The target is a bacterial polymerase nucleotidyl transferase domain-containing protein, possibly just one domain of it: MAKIPPQVIESIKKFKERISSDLKITKVILFGSYSKGTFSEGSDIDLCIIAENVDNSFLSTLRIAPKVIGIDLRIEPLVFSLKDYEENSNFGILKEVKEKGIEI

The starting binder is a nanobody: EVQLVESGGGLVQPGGSLRLSCAASGYPFSRLGFGWYRQAPGKGREFVAAIDGSGDTYYADSVKGRFTISRDNSKNTVYLQMNSLRAEDTAVYYCAAMPEDNLTHVYWGQGTQVTVSS

Backbone model:
């Protein structure tokens, strides 16, 4: 398992707490360079947020995206429904998240 | 890589109107969804409005009935029509875009200043 800097984990947990009133979160999954151990100082923190009552991934992502401000601007959240996550839907990124992601 | 350029900001009196534009390039325009956000001095960036690729619109409660988001696919441009402006609408307004057919990243413009003052 890749070693994730403690500061990155702290930022993710703060972000999760901040958006918990907006979303019924089931999972928060780190993917991309931090999950692969290929990160550098300025790398994006790619997060997949899985939530139960997401009717529109686009709108849900846009509504929470600005909530990274004041926590960690490197965070790049994407929101998907639990149904889409479990069914391996047309969102190809979810396959990478399931195979190589690290649940926080 | 999506490029976004906002324009149309300026100084306006309370009760006035202003139309912001966001020109997009670097991705098929019809496959992008868009949002407008704003950030007042000393505050966080907040959601204002969004429009998806099919043209459905969404608004923050604070702007409903006063602001209208729209898109013109022939000009690759998204608009925010702001009516009945108030001092609390003063902020830098940012356009954001996201490919709806490949939900991978939110792209941001550089912002345009809107100042509502007598």
């Amino acid at each position: 398992m890749a070693k994730i800097p403690p500061q990155v984990i702290e930022s993710i947990k703060k972000f999760k707490e901040r958006i918990s009133s907006d979303l019924k979160i089931t999972k928060v999954i780190l993917f991309g360079s931090y999950s692969k151990g290929t990160f550098s100082e300025g790398s994006d923190i790619d997060l997949c947020i899985i939530a139960e009552n997401v009717d529109n991934s686009f709108l849900s992502t846009l509504r929470i995206a600005p909530k990274v401000i004041g926590i960690d601007l490197r965070i790049e959240p994407l929101v998907f429904s639990l149904k889409d996550y479990e069914e391996n839907s047309n969102f190809g990124i979810l396959k990478e998240v399931k195979e190589k992601g690290i649940e926080i | 890589e999506v490029q976004l350029v906002e324009s149309g900001g300026g100084l306006v009196q309370p009760g006035g109107s202003l139309r912001l534009s966001c020109a997009a390039s670097g991705y098929p325009f019809s496959r992008l969804g868009f949002g407008w956000y704003r950030q007042a001095p000393g505050k966080g960036r907040e959601f204002v409005a969004a429009i998806d690729g099919s043209g459905d619109t969404y608004y923050a409660d604070s702007v409903k009935g006063r602001f209208t988001i729209s898109r013109d696919n022939s000009k690759n441009t998204v608009y925010l029509q702001m009516n009945s402006l108030r001092a609390e609408d003063t902020a830098v307004y940012y356009c954001a875009a996201m490919p709806e057919d490949n939900l991978t990243h939110v792209y941001w413009g550089q912002g345009t200043q809107v100042t509502v003052s007598s």

The site centres on a target helix carrying F58, L59, L62 and P66, with nearby E76, F80 and F91. The nanobody meets the helix with framework residues Y37, R45 and F47, plus CDR2 and CDR3. Numbering is sequential along each chain, without an antibody scheme. All structures and binding changes here are computed predictions, not measurements.

## Trial 1: L103F and V106A

In the binder's CDR3, L103 rests against target F80 and F91, and V106 against target L62. With both replaced, predicted binding is weaker, and the starting design remains the incumbent. No reliable pose emerges. A rigid ring at 103 may fit badly, or alanine may leave L62 uncovered.

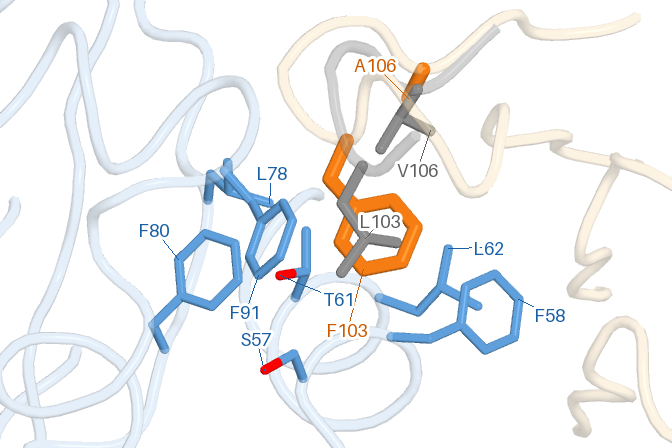
L103F and V106A near target L62, F80 and F91, with old side chains gray, new ones orange and target residues blue. These views use one predicted model apiece and draw its polar contacts as dashes; the text goes by what most predictions agree on, which may be fewer bonds.

## Trial 2: G35D and L103T

Binder G35, in CDR1, only grazes target L62, while L103 contacts the target's F80 and F91. The pair scores below the incumbent, and its placement is uncertain. Both replacements bring polar groups toward greasy surface, so either could be responsible.

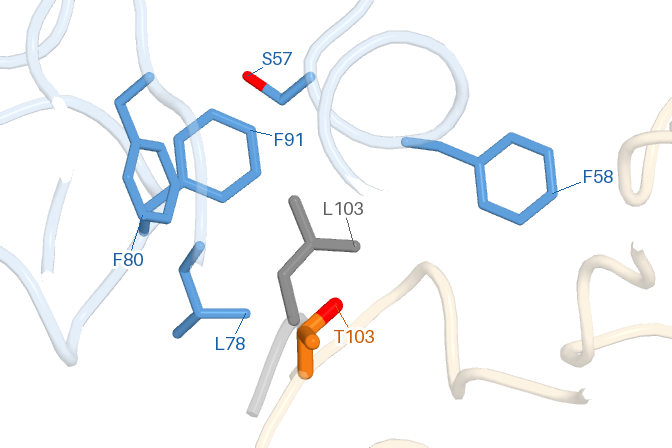
L103T laid onto the earlier pose, near target F58, F80 and F91.

## Trial 3: G33Q and L103H

CDR1's G33 brushes target F58, and L103 still meets target F80 and F91. Computed binding is about unchanged, so the incumbent stays. The pose shifts: Q33 lies against F58, H103 moves to target I93, and binder F47 gains target L62. Binder M98, E100 and V106 lose target T61, F58 and L62, respectively. The gains and losses seem to cancel.

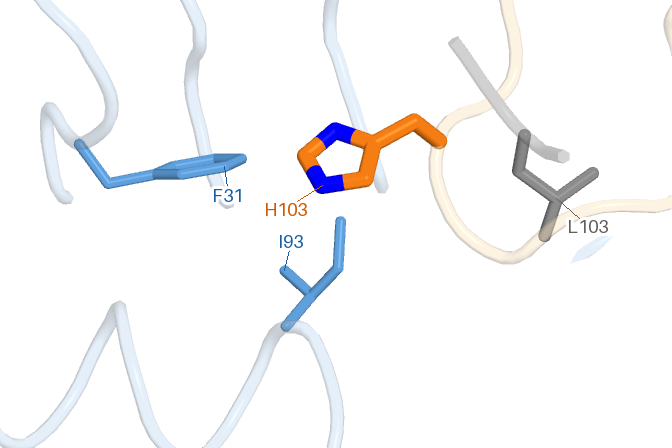
L103H with the old binder laid onto the new pose, near target F31 and I93.

## Trial 4: M98L

Binder M98, in CDR3, sits against target F58 and T61. With leucine there, predicted binding is stronger, and this becomes the incumbent. L98 keeps those partners and adds target L62. Its branched tip probably fills this hydrophobic stretch of helix better than unbranched methionine.

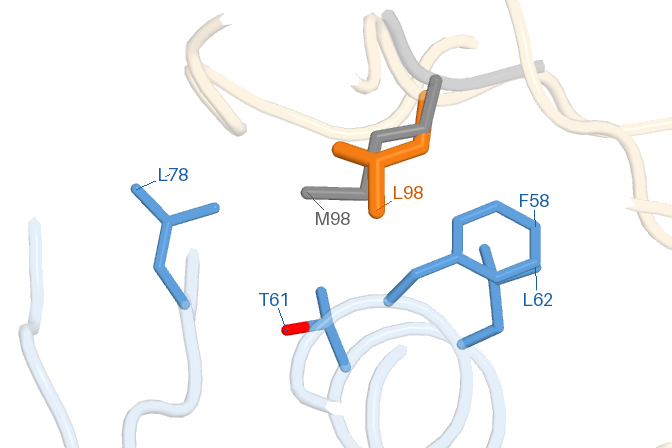
M98L beside target F58, T61 and L62.

## Trial 5: F34Y

Binder F34, in CDR1, has only marginal contact with target F58 and L62. Adding a hydroxyl sends computed binding down. Y34 is just as peripheral, so the contacts don't explain the loss. This side chain may mainly support the nanobody's own core.

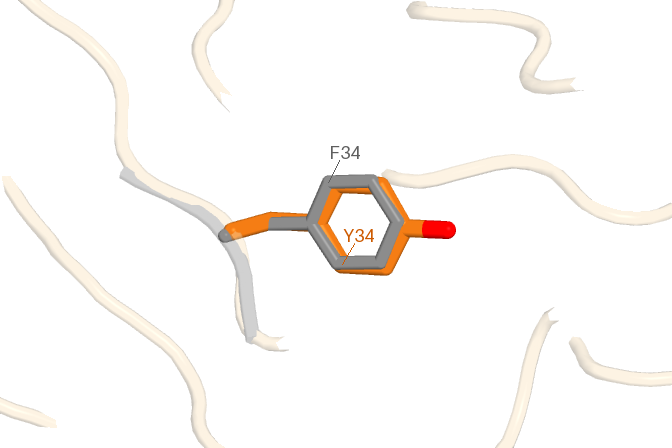
F34Y, with no target residue close enough to draw.

## Trial 6: F34W

The same phenylalanine, at the fringe of target F58 and L62, now becomes tryptophan. This variant is predicted to bind worse. The larger ring still only skims those residues, so its bulk apparently buys no interface and may disturb the binder's internal packing.

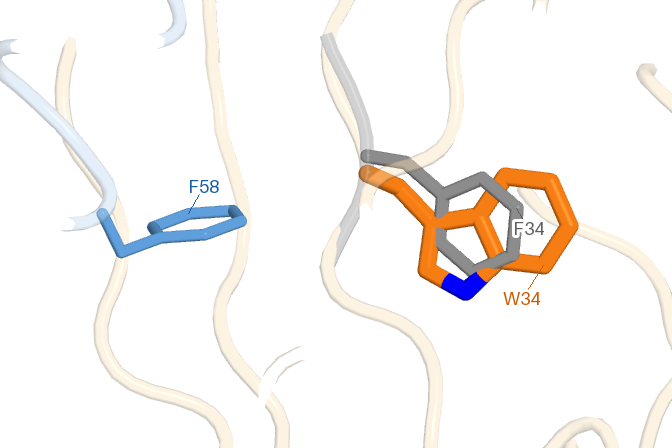
F34W near target F58.

## Trial 7: G33D

Binder G33, lightly touching target F58, takes on a negative charge. Predicted binding is far weaker, with no dependable pose. Glutamine was tolerated here alongside L103H, so a carboxylate beside the aromatic ring is a likelier problem than simply having a side chain.

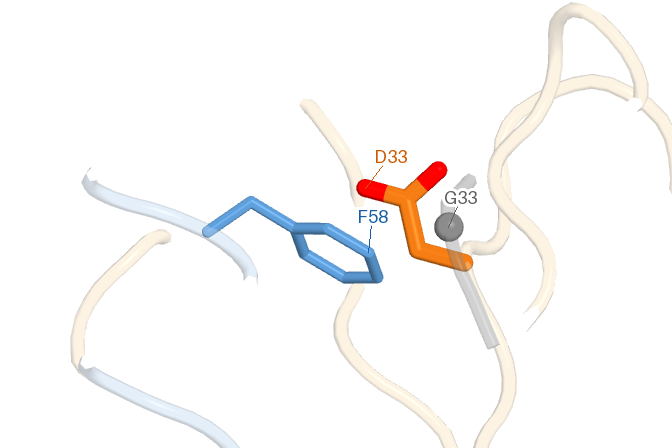
G33D near target F58.

## Trial 8: E100R

CDR3's E100 lies against target F58, and arginine reverses its charge. The result scores below the incumbent. R100 makes no lasting contact with the target, suggesting that glutamate helps cover F58 or holds the loop in a suitable shape.

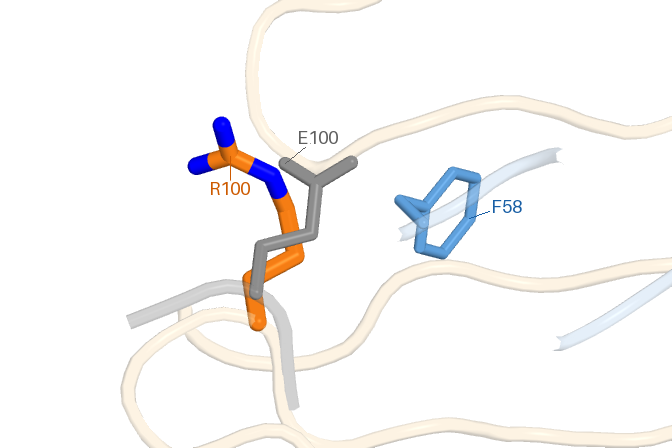
E100R near target F58.

## Trial 9: D52Y and T104Y

Binder D52, in CDR2, contacts target F58, while CDR3's T104 just reaches target L78. With tyrosine at both, computed binding drops sharply and the complex cannot be placed with confidence. The rings may crowd the interface, though their effects are not separated.

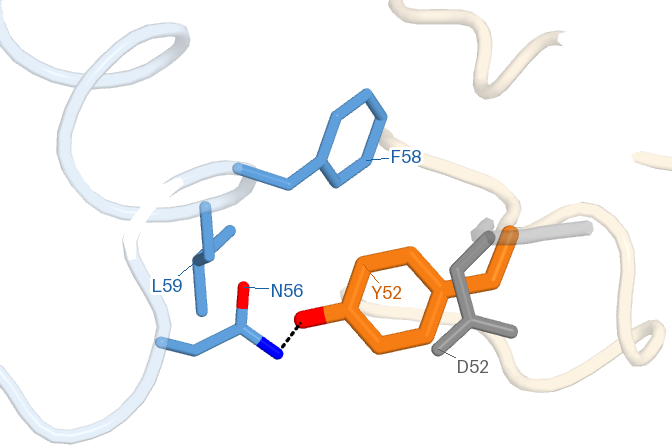
D52Y near target N56, F58 and L59.

## Trial 10: G35L and Y58K

Binder G35 grazes target L62. Binder Y58, in CDR2, hydrogen-bonds to target N56 and leans on target L59. The double replacement is predicted to bind far worse, without a trustworthy pose. Lysine gives up the ring against L59, and leucine may need room that glycine left free. Either could account for it.

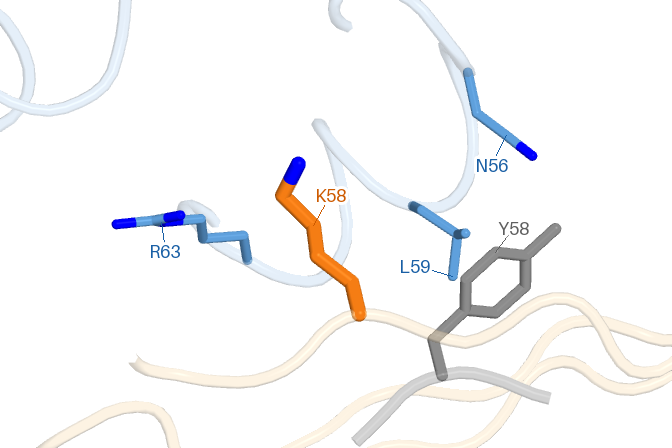
Y58K near target N56, L59 and R63.

## Trial 11: F34L and Y59W

Binder F34 is at the edge of target F58 and L62, and binder Y59, in CDR2, at the edge of target R63. Predicted binding is weaker with the pair, and the pose is unresolved. Neither original residue contributes much contact, so the cause may lie within the nanobody.

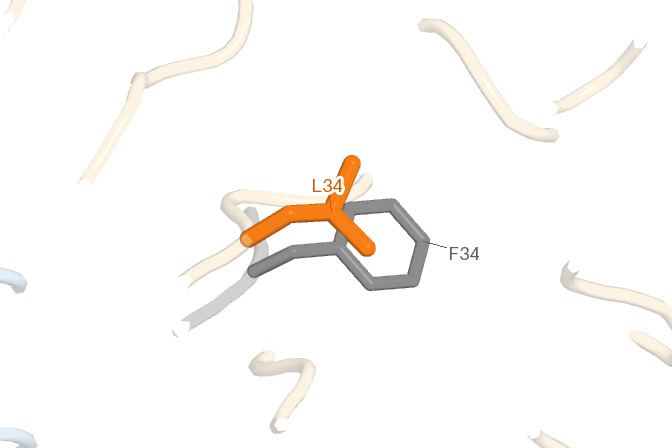
F34L, with no target residue near enough to show.

## Trial 12: D52I

Binder D52, against target F58, becomes hydrophobic isoleucine. The variant scores far below the incumbent and has no convincing pose. Although a greasy residue looks like a natural partner for phenylalanine, aspartate's small size or ability to hydrogen-bond within CDR2 may matter more.

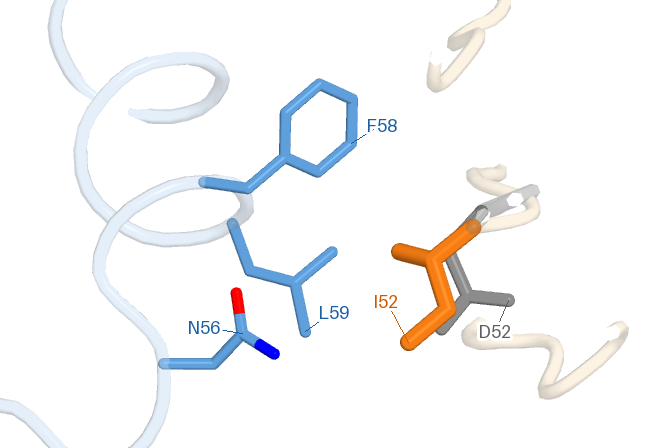
D52I near target N56, F58 and L59.

## Trial 13: D52V and L103H

In the incumbent, binder D52 touches target F58, and L103 touches target F58, F80 and F91. Replacing both takes computed binding far down and leaves the placement in doubt. D52V is the likelier culprit, given the isoleucine result and histidine's appearance in a neutral pair, but it is not isolated.

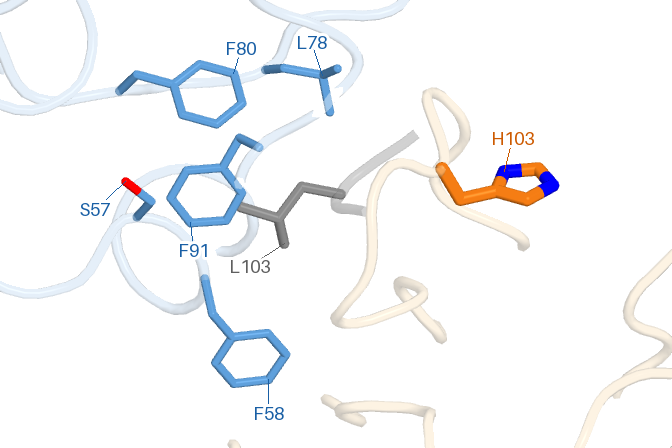
L103H laid onto the earlier pose, near target F58, F80 and F91.

## Trial 14: L98V

Binder L98 spans target F58, T61 and L62. Shortened to valine, it is predicted to bind worse. V98 keeps only F58, and a new contact between binder A50 and that ring does not compensate. The position seems to need reach as well as branching.

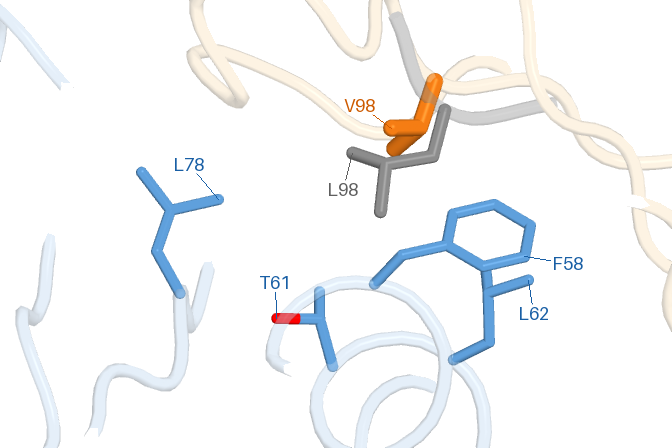
L98V beside target F58, T61 and L62.

## Trial 15: H105N

CDR3's H105 rests against target E76. With asparagine, predicted binding is weaker. N105 only brushes target E76 and L78, probably because the smaller, neutral amide offers the glutamate less surface than the ring did.

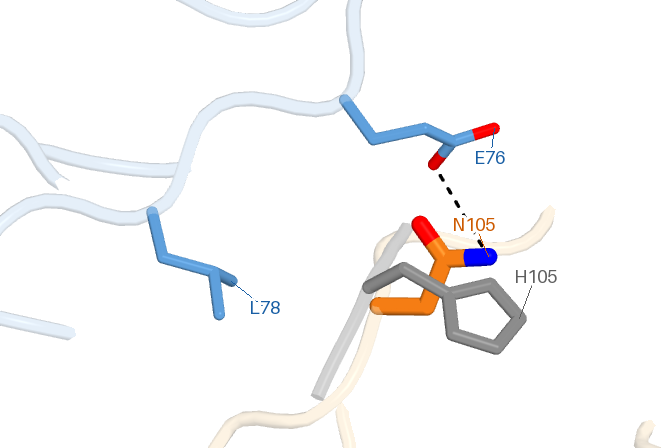
H105N near target E76 and L78.

## Trial 16: L103V

Binder L103, among target F58, F80 and F91, is shortened on its own. Computed binding goes down. V103 has no stable target contact, and binder L98 also loses target L62. Valine seems too short for the aromatic cluster, and its neighbours in CDR3 may loosen with it.

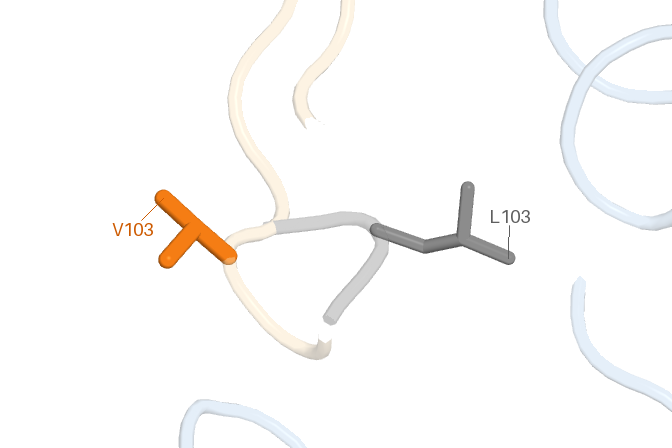
L103V with the old binder laid onto the new pose and no target residue close enough to draw.

## Trial 17: D56N and H105R

Binder D56, in CDR2, has no consistent target contact, while H105 lies against target E76. The pair scores above the incumbent and takes its place. R105 stays against E76 and forms a salt bridge with target D44, whereas the binder's new N56 remains unengaged. A long, positive side chain suits this acidic patch and plausibly explains the gain, but neither replacement is tested alone.

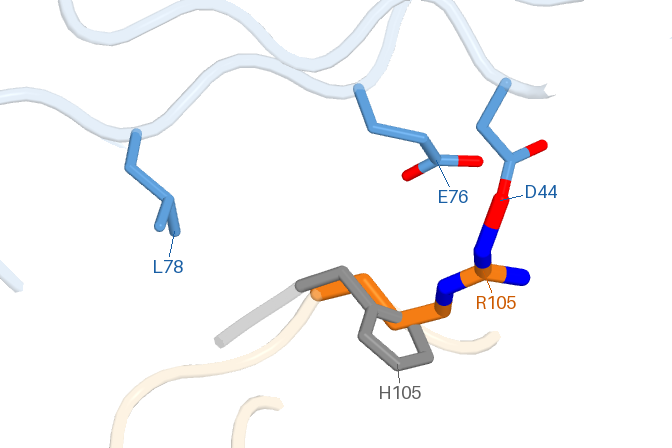
H105R near target D44, E76 and L78.

## Trial 18: F34L and Y58W

Binder F34 skims target F58 and L62, and binder Y58 contacts target L59 while hydrogen-bonding to target N56. The variant is predicted to bind far worse. W58 lies against target F58 and L59 but lacks the hydrogen bond, L34 only brushes F58, and binder E100 loses that ring. The missing hydroxyl may matter, though every other change at 34 also accompanied a decline.

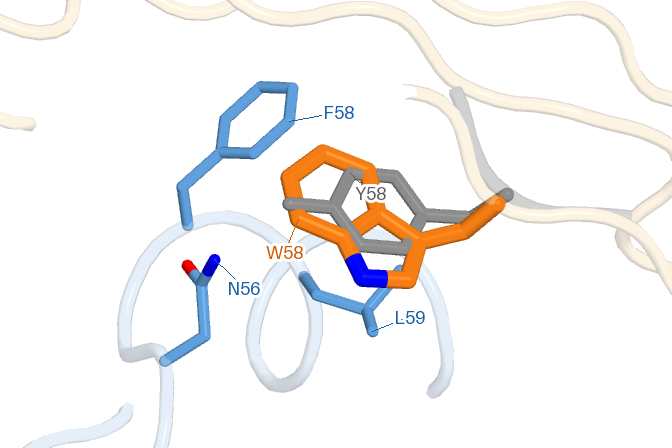
Y58W near target N56, F58 and L59.

## Trial 19: L103M

In the current incumbent, binder L103 contacts only target F80. With methionine, computed binding goes up, making this the new incumbent. M103 reaches target S57, F58, F80 and F91. Its long, flexible, nonpolar chain probably threads among the rings more easily than leucine.

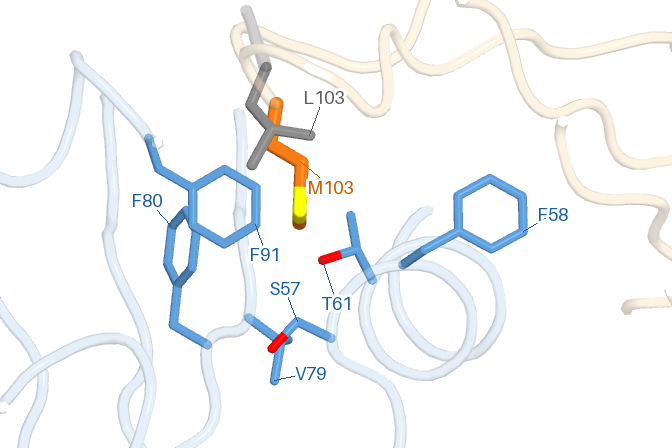
L103M among target S57, F58, F80 and F91.

## What this target wants

The best design carries D56N, M98L, L103M and H105R, and is predicted to bind far better than the start, with a confidently modelled interface: EVQLVESGGGLVQPGGSLRLSCAASGYPFSRLGFGWYRQAPGKGREFVAAIDGSGNTYYADSVKGRFTISRDNSKNTVYLQMNSLRAEDTAVYYCAALPEDNMTRVYWGQGTQVTVSS

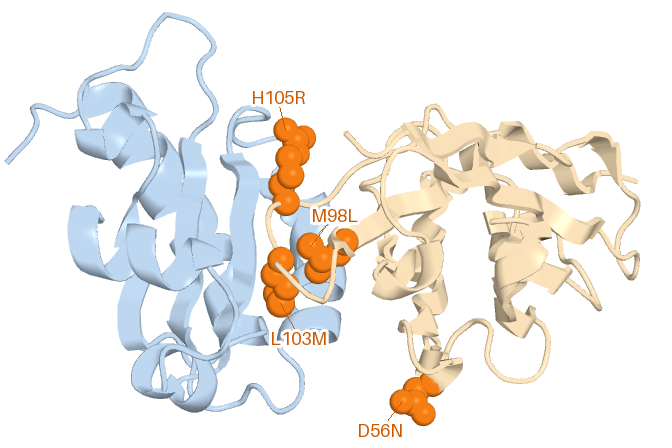
The final complex, with the target pale blue, the binder pale orange and side chains that differ from the start as orange spheres.

The predictions favor hydrophobic coverage of the target helix and nearby aromatic rings, with side chains matched to each site. Binder position 98 does best with leucine against target F58, T61 and L62, and 103 with methionine reaching F80 and F91. Valine appears too short at both. At 105, arginine is favored, forming salt bridges with target D44 and E76 in the final model, although it arrived together with D56N.

The predictions also favor keeping binder D52 and E100 against target F58, and binder Y58 against target N56 and L59. The unchanged framework covers more of the helix. Binder Y37 hydrogen-bonds to the backbone of target L62, F47 meets L59 and R63, and Y37, R45 and W108 surround P66. CDR3's V106 adds cover on L62.

The changes to avoid, according to these predictions, are hydrophobic replacements of binder D52, aspartate at 33, arginine at 100, asparagine at 105 and replacements of F34. Binder G35 is safest left alone, though its variants were only tried in pairs.